The surface in question belongs to a NIPSNAP family protein from Alphaproteobacteria, and takes in part of a β-sheet, a neighbouring helical stretch and a connecting loop. An 87-residue minibinder covers it. All structures and binding effects here are computed predictions, not experimental findings.

Target sequence: MIYEYRVYVATPGRMPDVNKRFREQTMTMFKKHGFRVVGFWEPAVGDTSELHYILEWDDMAHMERTWAGFRTDPEWIEIRRKTEANGAIVAAVKNQVWRLSDYSPKPRAG

Starting binder: SRLLRAEAYKRFSKRAYKRGYSSEPFSLSNGERIVEVWPDDRPPPAVFLRLRRDATYEIVGTKGASEENLETVREVIEETEEEIRRR

A model of the two together, with the target as the first chain:
């Protein structure tokens, strides 16, 4: 069991569009592809142009197969085409892959 | 600067999109910006670009990419860089 921590840094002025796409489309696409989501967070204090989220994976192979399937899904490609018609809404992506510390409670994922 | 590279990526991704290529702009802990670029083939090949602070691109790696993929990505790079220089 591994966890992927991701940060989307929104293109300036586009944070509402990032949230809108996740709310209306990306979450449905994640369910279609069997993504297991721990949660989504936004900074309450500090820079508010970031979306932070954590995904749960069985292993690296599971993560890689699932992302490859998602990235090449024609439905997702069309969603991205429409929502980024005026340019990318995400300027940078950061990620790390984590192992749960042995003293940590196990997070729920769905 | 961060603003210059954000603008460069925004313009690159728009042009790549018109060619049927998706992209994702990774920011590494050392400050390096890597843009992964791929067509919708399955499994997707990939071209990896370093996006420099001066808004120029360098191909730094590939995964299963054809010569056609590389030529398309080079064209997008050239068009993007020319557009940025004219601003």
């Amino acid at each position: 069991m591994i966890y992927e921590y991701r940060v989307y840094v929104a293109t300036p002025g586009r944070m509402p569009d990032v949230n809108k796409r996740f709310r209306e489309q990306t979450m449905t696409m994640f369910k279609k592809h069997g993504f297991r989501v721990v949660g989504f967070w936004e900074p309450a204090v500090g820079d508010t142009s970031e979306l932070h989220y954590i995904l749960e994976w069985d292993d690296m192979a599971h993560m890689e197969r699932t992302w490859a399937g998602f990235r090449t899904d024609p439905e997702w490609i069309e969603i991205r085409r429409k929502t980024e018609a005026n340019g990318a809404i995400v300027a940078a992506v950061k990620n790390q892959v984590w192992r749960l510390s042995d003293y940590s409670p196990k997070p729920r994922a769905g | 600067s961060r603003l210059l590279r954000a603008e460069a990526y925004k313009r690159f991704s728009k042009r790549a999109y018109k060619r049927g290529y998706s992209s994702e702009p990774f920011s590494l802990s050392n400050g390096e910006r890597i843009v992964e670029v791929w067509p919708d083939d399955r499994p997707p090949p990939a071209v990896f670009l370093r996006l420099r602070r001066d808004a120029t691109y360098e191909i730094v790696g590939t995964k299963g990419a054809s010569e056609e993929n590389l030529e398309t990505v080079r064209e997008v790079i050239e068009e993007t860089e020319e557009e940025i220089r004219r601003r």

Each mutant is compared with the parent, the best design so far. All mutations are in the binder.

## Mutant 1: R33A

Is R33A worth synthesizing for tighter binding?

Result: No, it is predicted to bind far worse. Arg33, on the binder's second strand, hydrogen-bonds to the backbone of target Ala91. Alanine's side chain cannot donate that bond and makes no lasting contact, which may explain the loss.

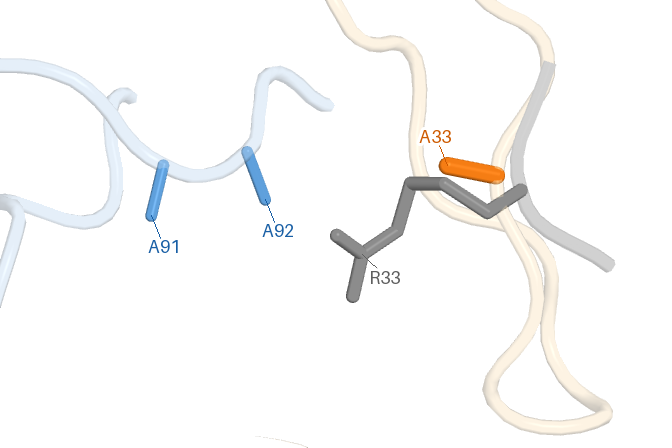
R33A near target Ala91 and Ala92, with the old side chain gray, the new one orange and target residues blue. Each close-up shows one of several predicted models, with close polar atoms joined by dashes; the discussion ignores those that don't recur across predictions.

## Mutant 2: E36Y

Is E36Y an upgrade or a downgrade?

Result: A predicted downgrade. Glu36, also on the second strand, forms a salt bridge with target Arg71. Tyrosine rests against that arginine, but packing apparently cannot replace the negative charge.

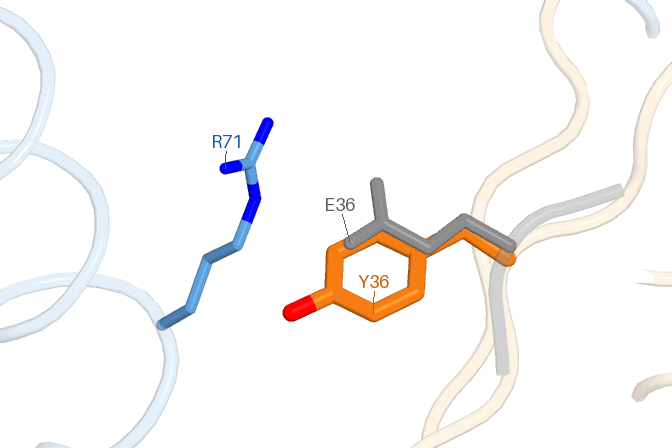
E36Y beside target Arg71.

## Mutant 3: S27G

Would S27G bind less well than the parent?

Result: Yes, far less well, by prediction. Ser27, on the first strand, shares a backbone hydrogen bond with target Val93 and touches target Lys94. Glycine keeps the bond but loses the packing, and its flexibility may also loosen the strand.

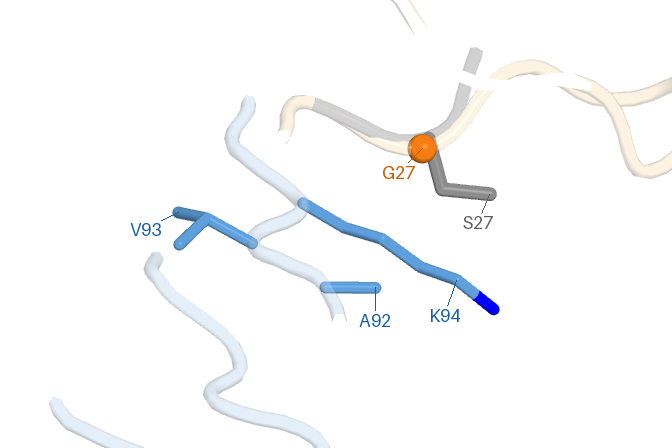
S27G with target Ala92, Val93 and Lys94.

## Mutant 4: K10L

How does K10L affect complex formation?

Result: Complex formation is predicted to be disfavoured. Lys10, in the first helix, lies against target Gly87. Leucine keeps that contact and adds target Thr11 and Ala88, so the contacts do not explain the decline.

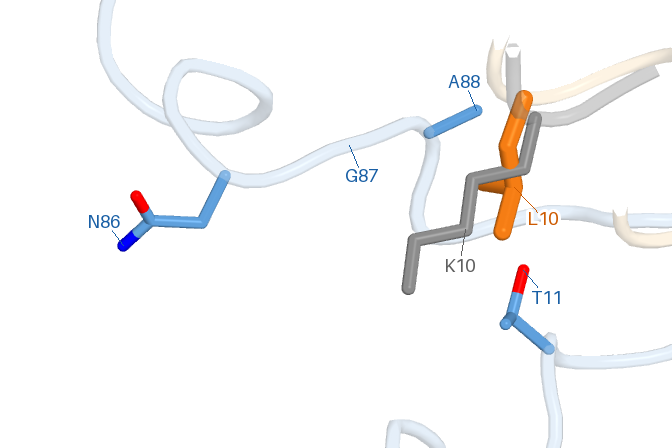
K10L with target Thr11, Gly87 and Ala88.

## Mutant 5: Y9D

Is Y9D worth making for a stronger grip?

Result: No, its predicted binding is far weaker. Tyr9, in the first helix, packs against Ala88 in the target's loop. With aspartate, the binder cannot be placed reliably. A short, charged side chain is probably a poor substitute for a ring against this nonpolar residue.

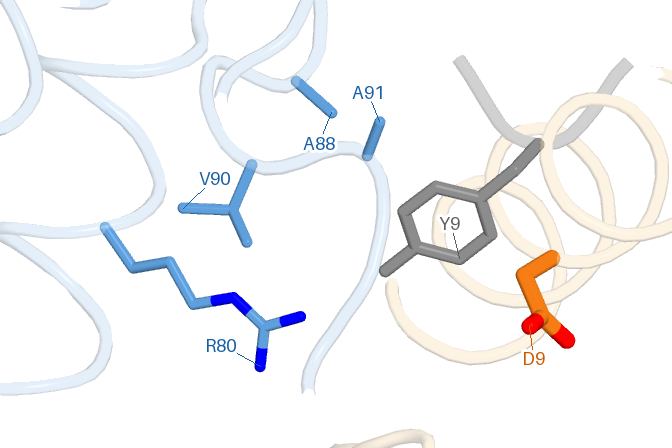
Y9D with target Arg80, Ala88, Val90 and Ala91.

## Mutant 6: P25E

Does P25E move binding up or down?

Result: Sharply down, in the prediction. Pro25, on the first strand, nestles against target Ala91 and Ala92 while its backbone hydrogen-bonds to target Val93. The glutamate mutant has no dependable binding pose, perhaps because a flexible, charged side chain replaces a compact ring on a nonpolar patch.

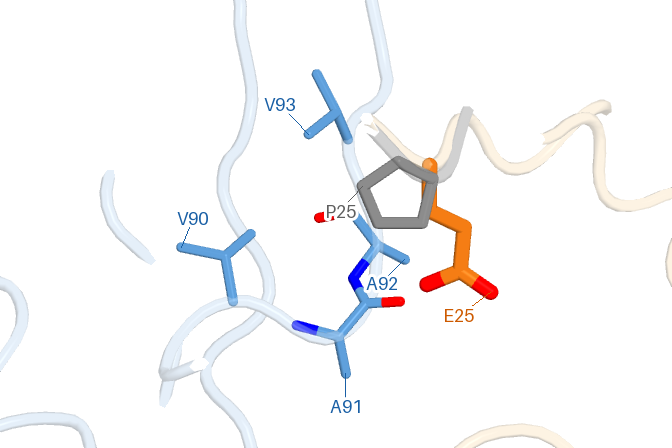
P25E laid onto the parent's pose, with target Ala91, Ala92 and Val93.

## Mutant 7: R42N

Would R42N hold the target more weakly than the parent?

Result: No, it is expected to bind about as well. Arg42, in a binder loop, hydrogen-bonds to the backbones of target Gly69 and Thr72, and also bonds to and packs against the threonine itself. Asparagine keeps only the packing, suggesting that the bonds contribute little.

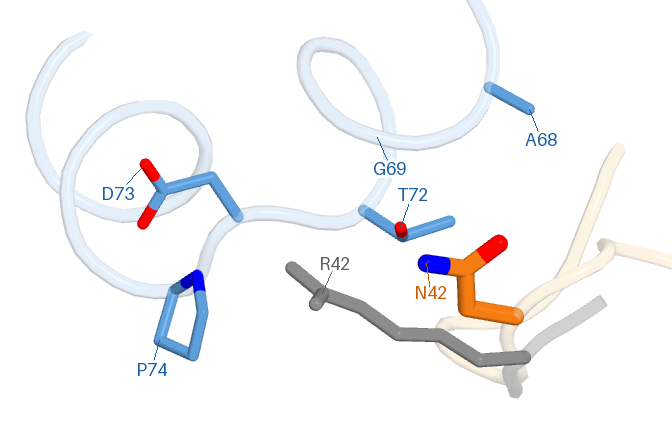
R42N with target Gly69 and Thr72.

## Mutant 8: E24A

What does E24A do to complex formation?

Result: It is predicted to hinder it. Glu24, on the first strand, forms salt bridges with target Arg6 and Arg71 and touches target Val93. Alanine loses all of this, probably leaving the arginines short of a negative partner.

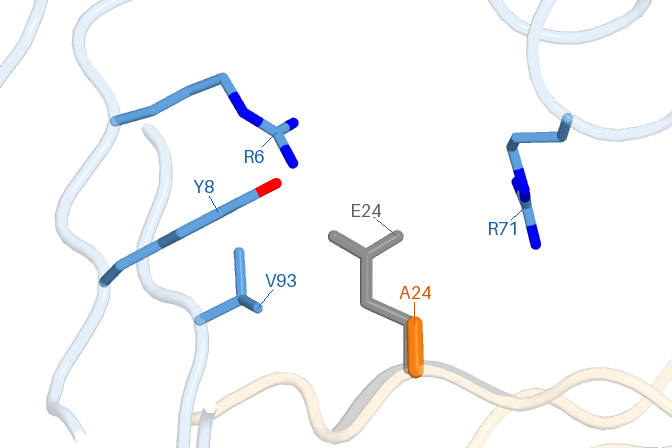
E24A with target Arg6, Arg71 and Val93.

## Mutant 9: R33Q

If tighter binding is the goal, is R33Q worth synthesizing?

Result: Probably not; predicted binding is about unchanged. Glutamine preserves arginine's hydrogen bond to the backbone of target Ala91. Taken with R33A, this suggests that the position needs a donor with enough reach, while the positive charge is optional.

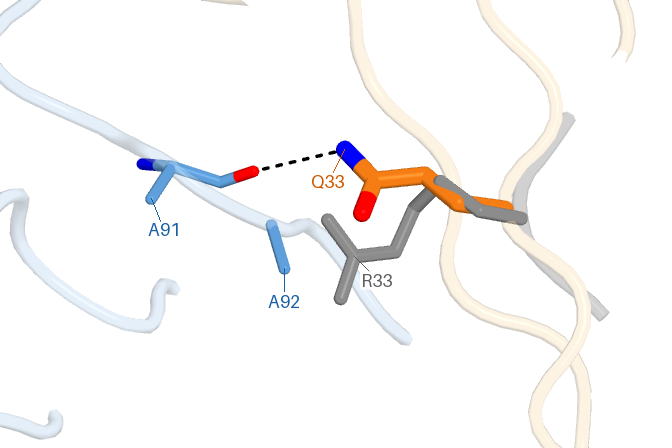
R33Q near target Ala91 and Ala92.

## Mutant 10: Y9L

For binding, is Y9L an upgrade or a downgrade?

Result: A large predicted downgrade. Replacing the tyrosine that lies on target Ala88 again leaves the binder's placement uncertain. Leucine is nonpolar yet fares poorly, like aspartate, so tyrosine's flat ring, length or hydroxyl probably matters.

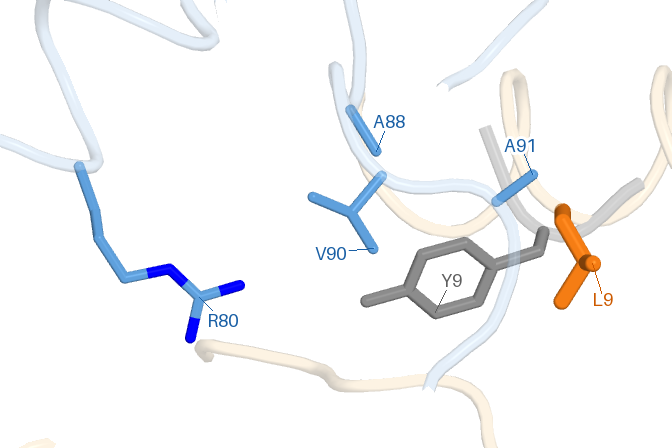
Y9L with target Arg80, Ala88, Val90 and Ala91.

## Mutant 11: P25M

Would P25M bind less well than the parent?

Result: Yes, its modelled binding is much poorer. Methionine retains the backbone bond to target Val93 but loses the packing on target Ala91 and Ala92. A new hydrogen bond from binder Ser13 to the backbone of target Ala88 does not compensate. With both a charged and a nonpolar replacement doing badly, proline's shape and rigidity seem important.

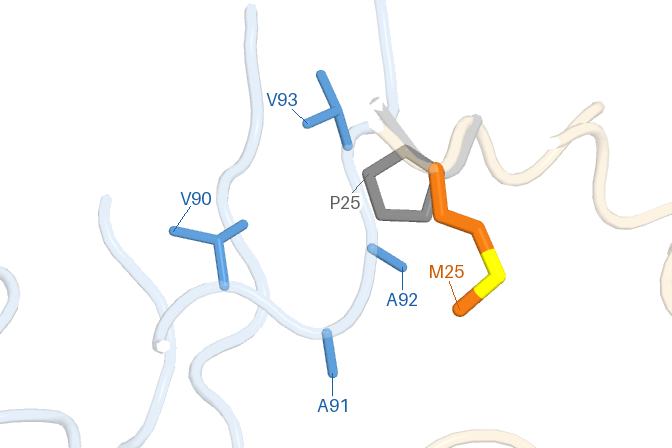
P25M with target Ala91, Ala92 and Val93.

## Mutant 12: R42K

How does complex formation respond to R42K?

Result: It is predicted to be essentially unaffected. Lysine keeps the charge but none of arginine's steady contacts with target Gly69 and Thr72. As with R42N, those contacts appear dispensable.

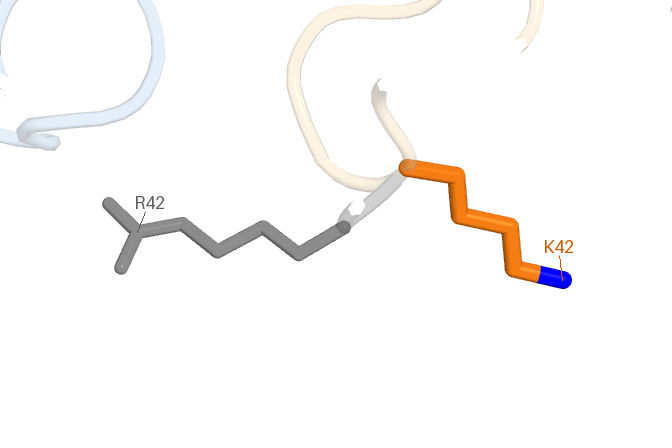
R42K with the old binder laid onto the new pose, and no target residue close enough to draw.

## Mutant 13: S27L

Is S27L worth making for tighter binding?

Result: Yes, it is predicted to bind better. Leucine keeps serine's backbone bond to target Val93 and contact with target Lys94, and also reaches target Ala92. Where glycine removes packing, leucine extends it, probably covering the alanine's methyl group and the lysine's hydrocarbon stem. This mutant becomes the parent.

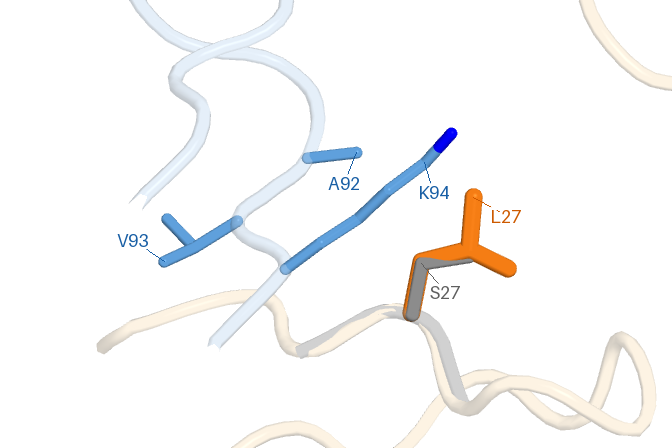
S27L with target Ala92, Val93 and Lys94.

## Mutant 14: D40F

Is D40F a step up or a step down?

Result: A predicted step up. In the parent, Asp40 sits in a binder loop and only grazes target Thr72 and Ile77. Phenylalanine packs against Ile77, whose hydrocarbon side chain plausibly suits a ring better than a carboxylate. The new parent carries both S27L and D40F.

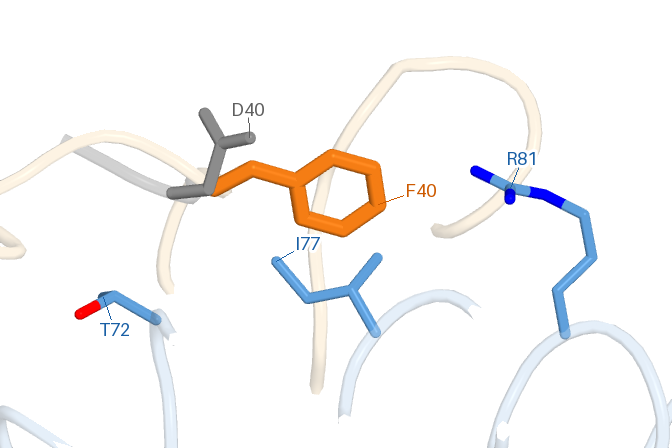
D40F with target Thr72, Ile77 and Arg81.

## Mutant 15: L27M

Would L27M bind more weakly than the parent?

Result: No, about as well, by prediction. Methionine reproduces leucine's packing on target Ala92 and Lys94 and its backbone bond to target Val93. Either sizeable nonpolar side chain seems to serve, and Leu27 stays.

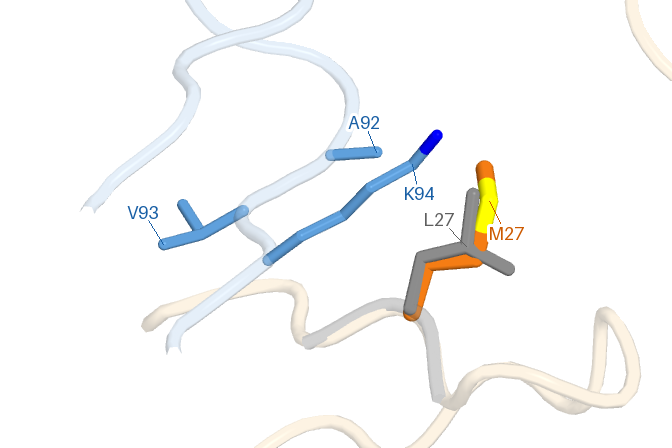
L27M with target Ala92, Val93 and Lys94.

## Mutant 16: S23L

What effect does S23L have on complex formation?

Result: Complex formation is predicted to be strongly disfavoured. Position 23, on the first strand, keeps its backbone hydrogen bond to target Arg80, but other contacts shift. Binder Tyr17 loses its packing and hydrogen bond with target Ile77 and bonds to Arg80 instead, while binder Glu24 loses its salt bridge to target Arg71. Leucine's bulk may push the neighbouring residues out of position.

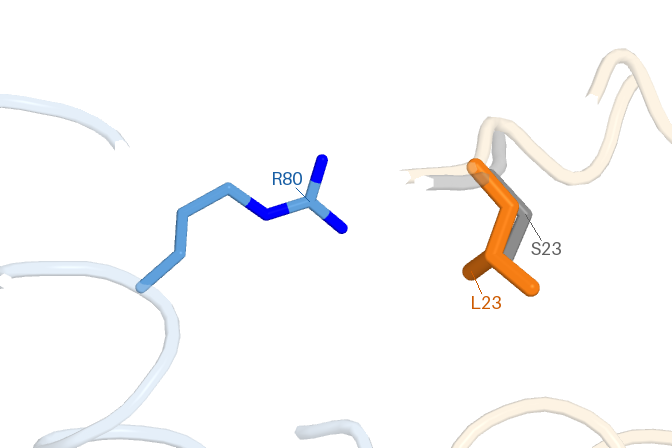
S23L beside target Arg80.

## Mutant 17: P43A

Is P43A worth synthesizing to tighten binding?

Result: Probably not; modelled binding stays about level. Pro43, in a binder loop, has no persistent contact with the target, and alanine only brushes target Ala68 and Thr72. Unlike Pro25, this proline seems replaceable.

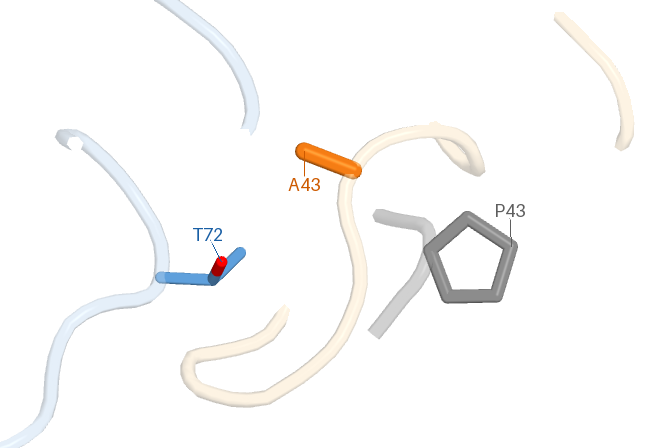
P43A near target Thr72, with the old binder laid onto the new pose.

## Mutant 18: R5Q

Is R5Q an upgrade or a downgrade?

Result: Neither; it is a predicted sideways move. Neither arginine nor glutamine at this position in the first helix makes steady contact with the target, which probably explains why removing the charge matters little.

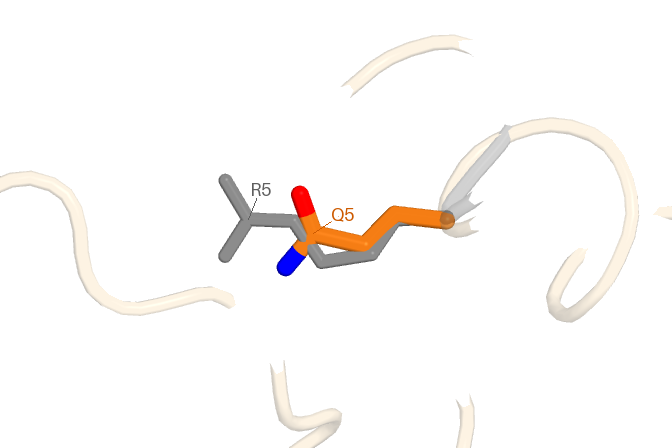
R5Q, with no target residue close enough to draw.

## What the target wants

The best design carries S27L and D40F. It is predicted to bind better than the starting binder, and its interface is modelled with confidence.

Final binder: SRLLRAEAYKRFSKRAYKRGYSSEPFLLSNGERIVEVWPFDRPPPAVFLRLRRDATYEIVGTKGASEENLETVREVIEETEEEIRRR

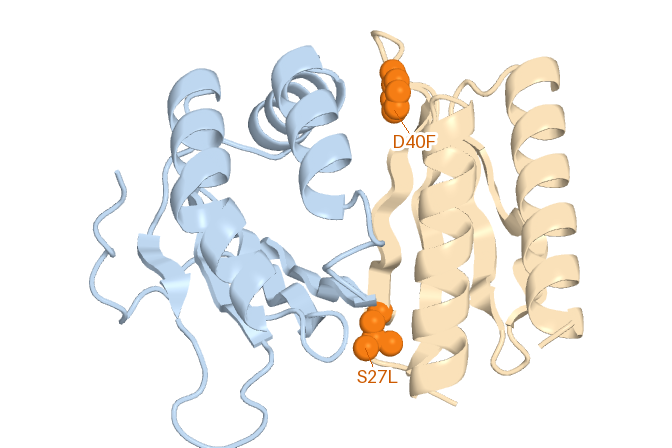
The whole final complex, with the target pale blue, the binder pale orange and the side chains changed by S27L and D40F as orange spheres.

The predictions favour a binder strand paired with the target's strand at Val93. Along that binder strand, position 23 does better with small serine than with leucine, 25 needs proline's compact ring, and 27 prefers leucine or methionine against target Ala92 and Lys94. Acidic residues at binder positions 24 and 36 suit target Arg71, with the former also engaging target Arg6. Aromatic residues are favoured at binder position 9, against target Ala88, and at 40, against target Ile77.

Binder position 33 appears to prefer a long hydrogen-bond donor, although its bond to target Ala91 is not a steady feature of the final model. Binder positions 5, 42 and 43 tolerate the substitutions tried.

The predictions argue against removing the acidic partners of the target's arginines, replacing binder Tyr9 or Pro25, or putting glycine at 27. They also give no support to adding nonpolar side chains indiscriminately: leucine helps at binder position 27 but hurts at 9, 10 and 23.